The target is thiamine diphosphokinase from Fusobacterium: MKRAYLFLNGELRGSQNFYQNLLQEKQGDIFCVDGGSRHLQSLGITPKELWGDLDSTSPILRVEWEKQGCQVFQFPIEKDFTDFELLLQSLEQRSYEEWIVIGGLGGDTDHLLSNLYLCIQYPKIQFLSEEESIFLSPSHYLFQNLQGHKVSFIPFSNSILSLSLKGFQYNLSSYHLQQGETLCHGNTIVKEKAEITFENGLLLVVLKNKKLISK

The starting binder is a nanobody (VHH): QLQLVESGGGLVQPGGSLRLSCAASGFTIYGSSMAWVRQPHGKGLEYIATIFPYMDYDWYSDSVKGRFTISRDNAKNTLYLQMNSLKPEDTAMYYCAKTRGGIGIGRRILYKGQGTQVTVSS

Modelled complex:
Amino acid sequence: MKRAYLFLNGELRGSQNFYQNLLQEKQGDIFCVDGGSRHLQSLGITPKELWGDLDSTSPILRVEWEKQGCQVFQFPIEKDFTDFELLLQSLEQRSYEEWIVIGGLGGDTDHLLSNLYLCIQYPKIQFLSEEESIFLSPSHYLFQNLQGHKVSFIPFSNSILSLSLKGFQYNLSSYHLQQGETLCHGNTIVKEKAEITFENGLLLVVLKNKKLISK
Amino acid sequence: QLQLVESGGGLVQPGGSLRLSCAASGFTIYGSSMAWVRQPHGKGLEYIATIFPYMDYDWYSDSVKGRFTISRDNAKNTLYLQMNSLKPEDTAMYYCAKTRGGIGIGRRILYKGQGTQVTVSS
């Protein structure tokens, strides 16, 4: 599987050990956006590419990364697109199967909301931290071995047609979920296999990771 | 105010070439996501070529790949479509568009010109 890890300037959330283990077990190409450089520096990792405003990355670190083969992309400060958006547009022309965003959550509320709305334009995006995962669900999705995890389902389109939830505390059968309904907020996975199916719509999943402290 | 003015359409024989131009005002093409879209008679819009902001990346639909070339002249703020090896199925109204979003569900036309007709007929 070809993976892209996209490091942004937001909060990393969780232990350094979690991210080191993640990157060792599920290898992929590493892309840095703006101040995401602070996280990669802390992890001791050289990205494949550095995108955006170099004011956030020290000149010494940038030179070291370039010597190690990192390619640097700079853009005007005043522009219609964020540096993250420009990277996403570039990735659409590449053959990555997974786009995993690290450091895209936390910080200012407007940045969080802006990043989440990018999932509408780029459905491959998965936001990942030790604390939670956020992504747009495929029309058929299966959770395995996640009993006790909290999960919320949020419509990112006007409606979700024929939504079925099986294996949760609160199940649904072919329900027409409207935007603005809170019916699917705060659910819990209760079965070994829990399944989402729907015919049409954009359904955002917010899955809470328990950080291994349940019990 | 945003304006897009297409030109260069016309009647051409199969195998011929045309170059479409799109003059933009009110924004810069260099920093924008720009596309050529076409609408054959009685059919929907088809994205055929896209050029990305600031970068030399471009994208082509399978129907035109290898035959059409999108380009821009940043000094003239003008977008071009070079169309070679034209076929009767390329007959359509061609529009220049300022766009946003990815190739998936999120790609949208923010503004579209009036279009220029291309007719490929023997």

The site combines a helical stretch of the target (Glu85, Leu86, Gln89, Ser90, Glu92, Gln93) with the preceding loop (Phe75 to Phe81). Target Trp51 and a patch formed by Ile120, Gln121, Tyr122 and Leu202 lie nearby. Numbering is sequential along each chain and follows no antibody scheme. All structures and binding effects here are computed and would need testing at the bench.

Each round makes one swap in the parent sequence, meaning the best design so far.

## Round 1: position 57

With p.Tyr57Glu in place, the binder is predicted to bind far better. The starting nanobody cannot be placed reliably on the target, whereas this variant docks with Glu57 lying against target Ser90 and hydrogen bonding to it. A smaller, flexible side chain may fit beside the helix more easily than a tyrosine ring. The swap is carried forward.

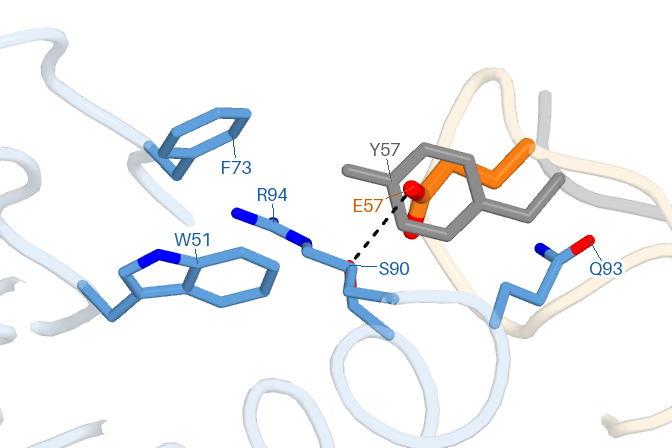
The p.Tyr57Glu swap, with the old side chain in gray, the new one in orange, and target residues including Ser90, Gln93 and Arg94 in blue. Dashes in these pictures mark polar contacts in a single prediction; the text follows the consensus of the predictions, so the two can differ.

## Round 2: position 33

The modelled effect of p.Ser33Gln is improved target engagement relative to the parent sequence. Binder Ser33 only grazes target Phe81, while the longer glutamine reaches target Gln89 and forms a hydrogen bond. Elsewhere, binder Met55 settles against target Ser90, and binder Lys98 gains a salt bridge to target Asp80, suggesting that the whole face seats better. Gln33 joins the parent sequence.

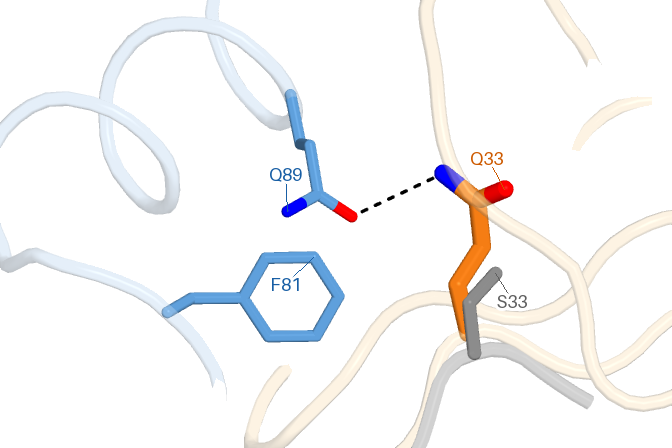
The p.Ser33Gln swap beside target Phe81 and Gln89.

## Round 3: position 53

Carrying p.Pro53Met, the binder is expected to bind far less readily. Binder Pro53 nestles among target Phe81, Leu86 and Gln89, and with methionine there is no trustworthy docking. Proline is compact and restricts the backbone, so a long side chain may crowd the spot or loosen the binder's loop. Pro53 stays.

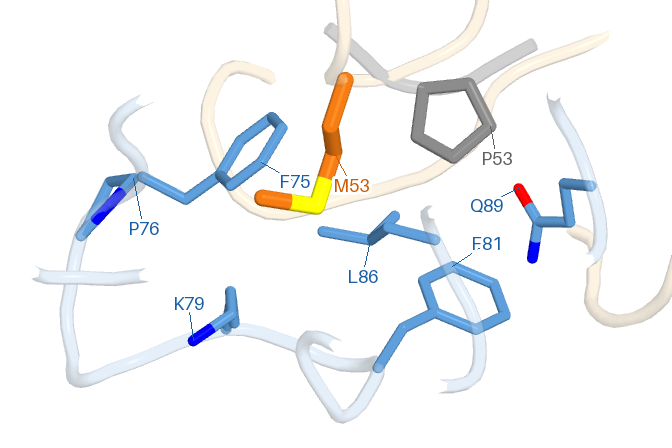
The p.Pro53Met swap among target residues including Phe81, Leu86 and Gln89.

## Round 4: position 102

With p.Gly102Pro in place, predicted binding is about the same. Binder Gly102 brushes target Glu92, Gln121 and Tyr122, and proline makes fuller contact with the last two. That extra packing brings no clear benefit, so the parent sequence keeps glycine.

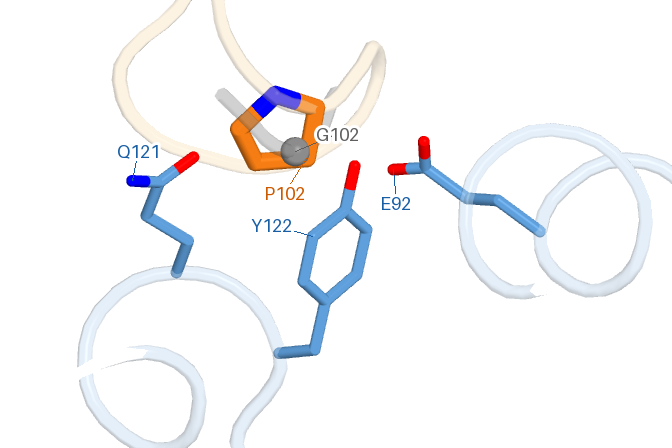
The p.Gly102Pro swap near target Glu92, Gln121 and Tyr122.

## Round 5: position 57

For p.Glu57Ile, computed engagement is comparable to that of the parent sequence. Isoleucine rests against target Ser90 and Gln93 as glutamate does, but cannot make the hydrogen bond to Ser90. That bond therefore looks dispensable, and the gain in round 1 may owe more to removing tyrosine than to adding a charge. Glu57 is retained.

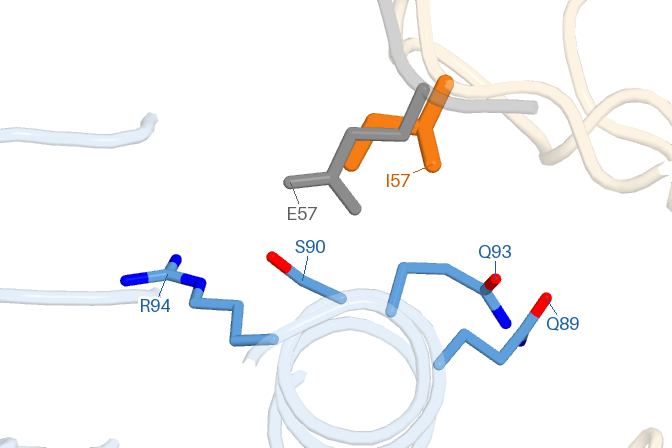
The p.Glu57Ile swap alongside target Gln89, Ser90, Gln93 and Arg94.

## Round 6: position 52

Given p.Phe52Val, the binder is predicted to bind less readily. The ring of binder Phe52 spans target Gln89 and Gln93, a helical turn apart, while valine reaches only Gln93. Binder Met55 also shifts from target Ser90 to Phe75, and the backbone of binder Gly104 loses its hydrogen bond to target Glu92. Valine seems too small to cover this stretch of helix and is dropped.

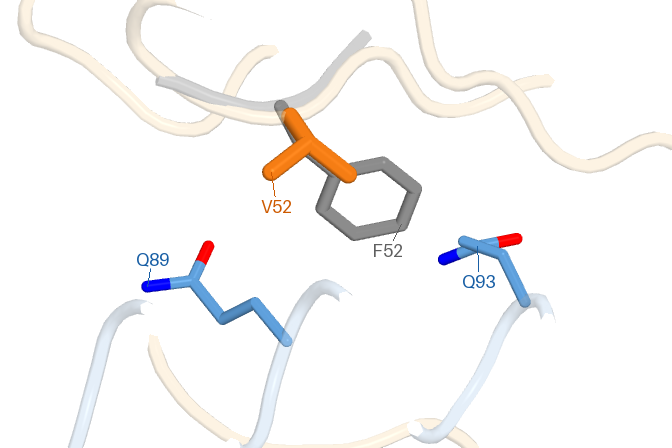
The p.Phe52Val swap facing target Gln89 and Gln93.

## Round 7: position 103

With p.Ile103His in place, the binder is modelled as binding about equally well. Both residues lean on target Glu92 and hydrogen bond to it through the backbone, which may be why the side chain can change. The neighbouring bond from binder Gly104 to target Glu92 disappears at no evident cost. Ile103 remains.

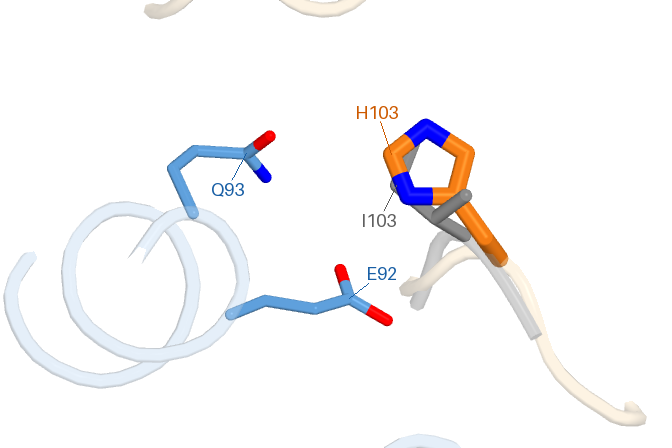
The p.Ile103His swap next to target Glu92 and Gln93.

## Round 8: position 53

The predicted effect of p.Pro53Gln is sharply reduced engagement relative to the parent sequence. Proline's fit against target Phe81, Leu86 and Gln89 gives way to a complex that cannot be modelled with confidence. Polar glutamine fares like nonpolar methionine, which points to size or backbone shape more than polarity. The swap is discarded.

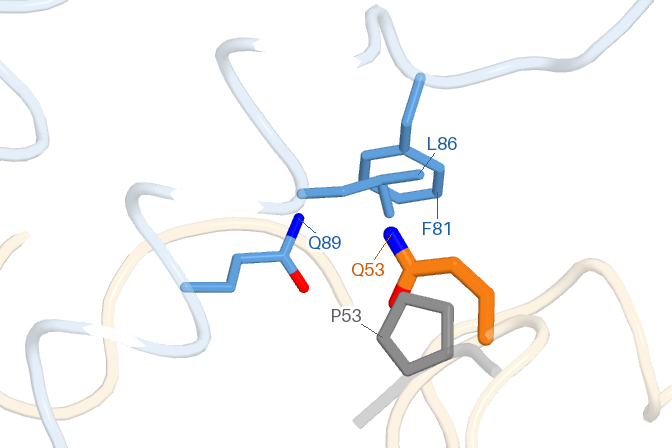
The p.Pro53Gln swap with target Phe81, Leu86 and Gln89.

## Round 9: position 102

Bearing p.Gly102Tyr, the binder is expected to bind much less readily. Where glycine makes only glancing contact, tyrosine presses against target Glu92, Gln121, Tyr122 and Pro123. These contacts do not explain the drop, though proline's tolerance here suggests that the large ring may be hard to accommodate. Gly102 stays.

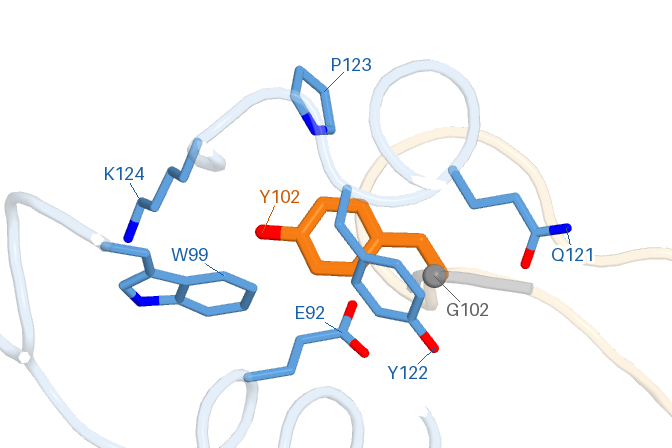
The p.Gly102Tyr swap amid target residues including Glu92, Gln121, Tyr122 and Pro123.

## Round 10: position 53

With p.Pro53Ala in place, the binder is predicted to bind worse. Alanine keeps proline's contact with target Phe81 but misses Leu86 and Gln89. Binder Gln33 also loses its hydrogen bond to target Gln89, and binder Met55 leaves target Ser90. The penalty is milder than for the longer residues, as if alanine fits the space without filling it. Proline is kept.

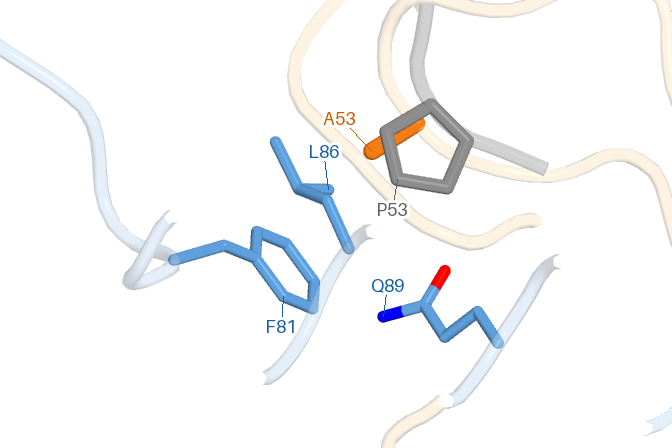
The p.Pro53Ala swap opposite target Phe81, Leu86 and Gln89.

## Round 11: position 32

For p.Ser32Leu, computed engagement falls far below that of the parent sequence. Binder Ser32 hardly meets target Phe81, yet the leucine variant has no dependable binding arrangement. So faint a contact cannot explain this alone; leucine may crowd the target loop or disturb the binder's own loops. Ser32 stays.

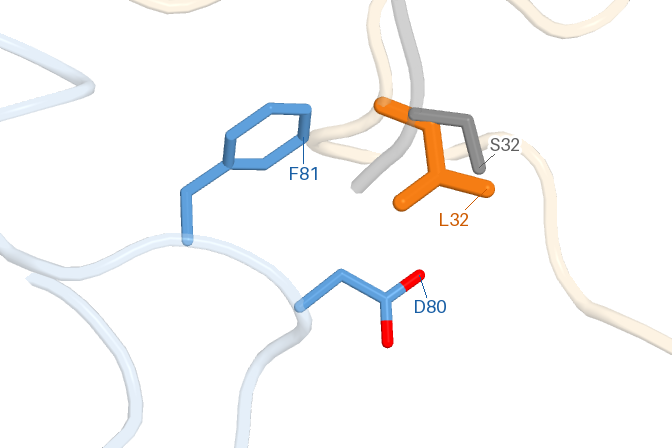
The p.Ser32Leu variant laid onto the parent sequence's pose, near target Asp80 and Phe81.

## Round 12: position 53

Carrying p.Pro53Leu, the binder is predicted to bind far less readily. Leucine might seem a good match for proline's nonpolar partners, target Phe81 and Leu86, but no convincing complex emerges. Together with methionine, glutamine and alanine, it suggests that this spot needs proline's particular size and rigidity. The parent sequence is unchanged.

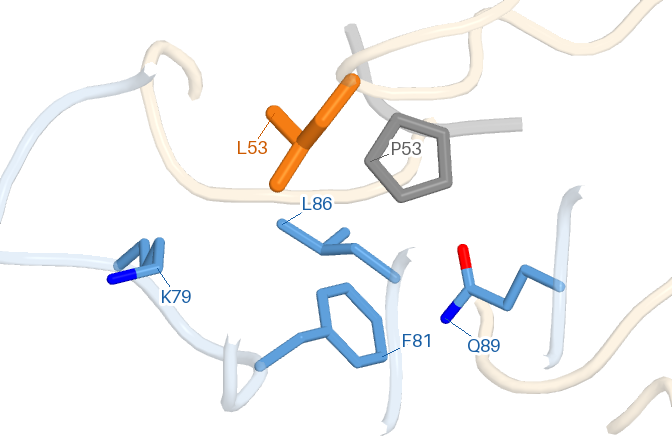
The p.Pro53Leu swap beside target Lys79, Phe81, Leu86 and Gln89.

## Round 13: position 105

With p.Ile105Arg in place, the binder is expected to bind better. Binder Ile105 sits against target Pro123, whereas arginine lies against target Ile120 and Leu202. No salt bridge appears for it, so the likely benefit is reach, with arginine's long aliphatic stem meeting a nonpolar patch. Arg105 joins Gln33 and Glu57 in the parent sequence.

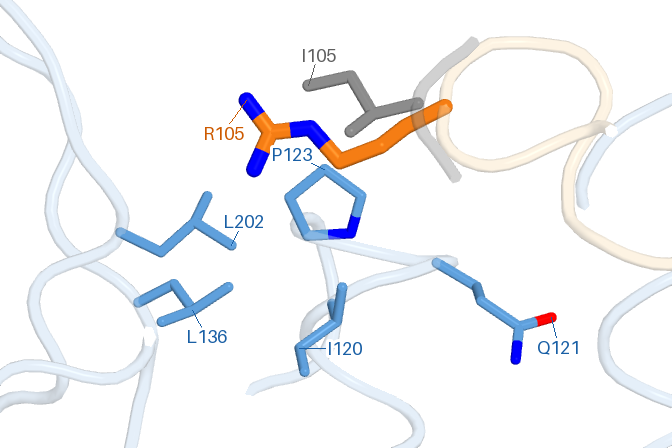
The p.Ile105Arg swap among target residues including Ile120, Pro123 and Leu202.

## Round 14: position 52

The modelled effect of p.Phe52Ile is reduced engagement relative to the parent sequence. Isoleucine keeps target Gln89 but loses Gln93, the reverse of valine. Packing is also lost between binder Met55 and target Leu86, and between binder Ile103 and target Glu92. Binder Arg105 trades its packing against target Ile120 for a hydrogen bond to that residue's backbone. Neither branched replacement spans both glutamines, which probably explains the preference for the ring. Phe52 stays.

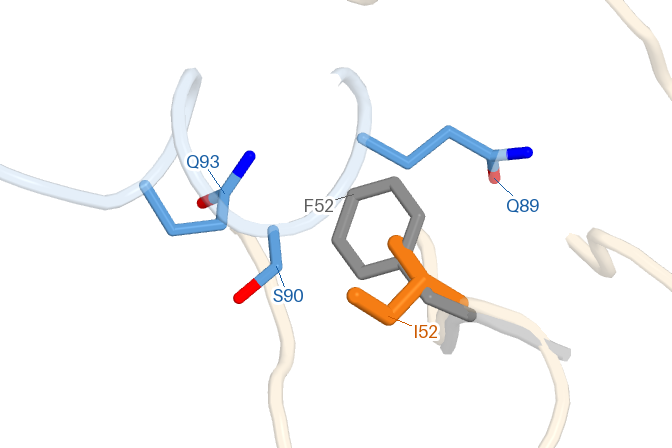
The p.Phe52Ile swap facing target Gln89, Ser90 and Gln93.

## Round 15: position 101

Given p.Gly101Asn, the binder is predicted to bind much less readily. Binder Gly101 just skims target Gln121 and Tyr122, while asparagine hydrogen bonds to target Glu92 and Tyr122. However, binder Ile103 and Gly104 both lose their backbone bonds to Glu92. Ile103 moves its packing from Glu92 to target Ile120, and Gly104 bonds to the Ile120 backbone. The new bonds apparently come at the price of a less favorable loop arrangement, and the swap is dropped.

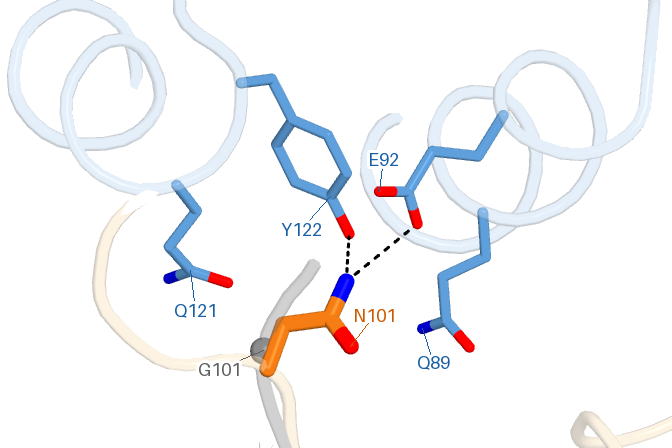
The p.Gly101Asn swap near target Gln89, Glu92, Gln121 and Tyr122.

## The resulting design

The best design is p.Ser33Gln + p.Tyr57Glu + p.Ile105Arg, predicted to bind far better than the start: QLQLVESGGGLVQPGGSLRLSCAASGFTIYGSQMAWVRQPHGKGLEYIATIFPYMDEDWYSDSVKGRFTISRDNAKNTLYLQMNSLKPEDTAMYYCAKTRGGIGRGRRILYKGQGTQVTVSS

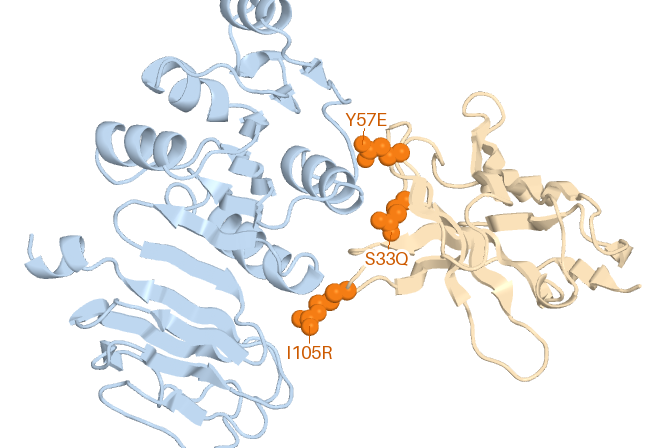
The whole complex, with the target in pale blue, the binder in pale orange, and the side chains that differ from the start as orange spheres.

Along the target helix, the predictions favor a close fit of shapes. That means compact binder Pro53 against target Phe81, Leu86 and Gln89, a broad ring at binder position 52 across target Gln89 and Gln93, and a hydrogen bonding side chain at 33 long enough to reach Gln89. Binder Tyr54 and Met55, never varied, extend the packing toward target Phe75 and Trp51. At binder position 57, glutamate and isoleucine serve about equally.

The target's acidic residues are met by salt bridges from binder Lys98 to Asp80 and from binder Arg100 to Glu85, both untested by swaps, and by the backbone of binder residues 103 and 104 at Glu92. Position 103 accepts isoleucine or histidine, and a long arginine at 105 is favored for reaching target Ile120 and Leu202.

The predictions argue against replacing binder Pro53, shrinking Phe52, or placing tyrosine at 57. They also disfavor leucine at 32, asparagine at 101 and tyrosine at 102, so a small residue that makes little contact should not be assumed to have room to grow.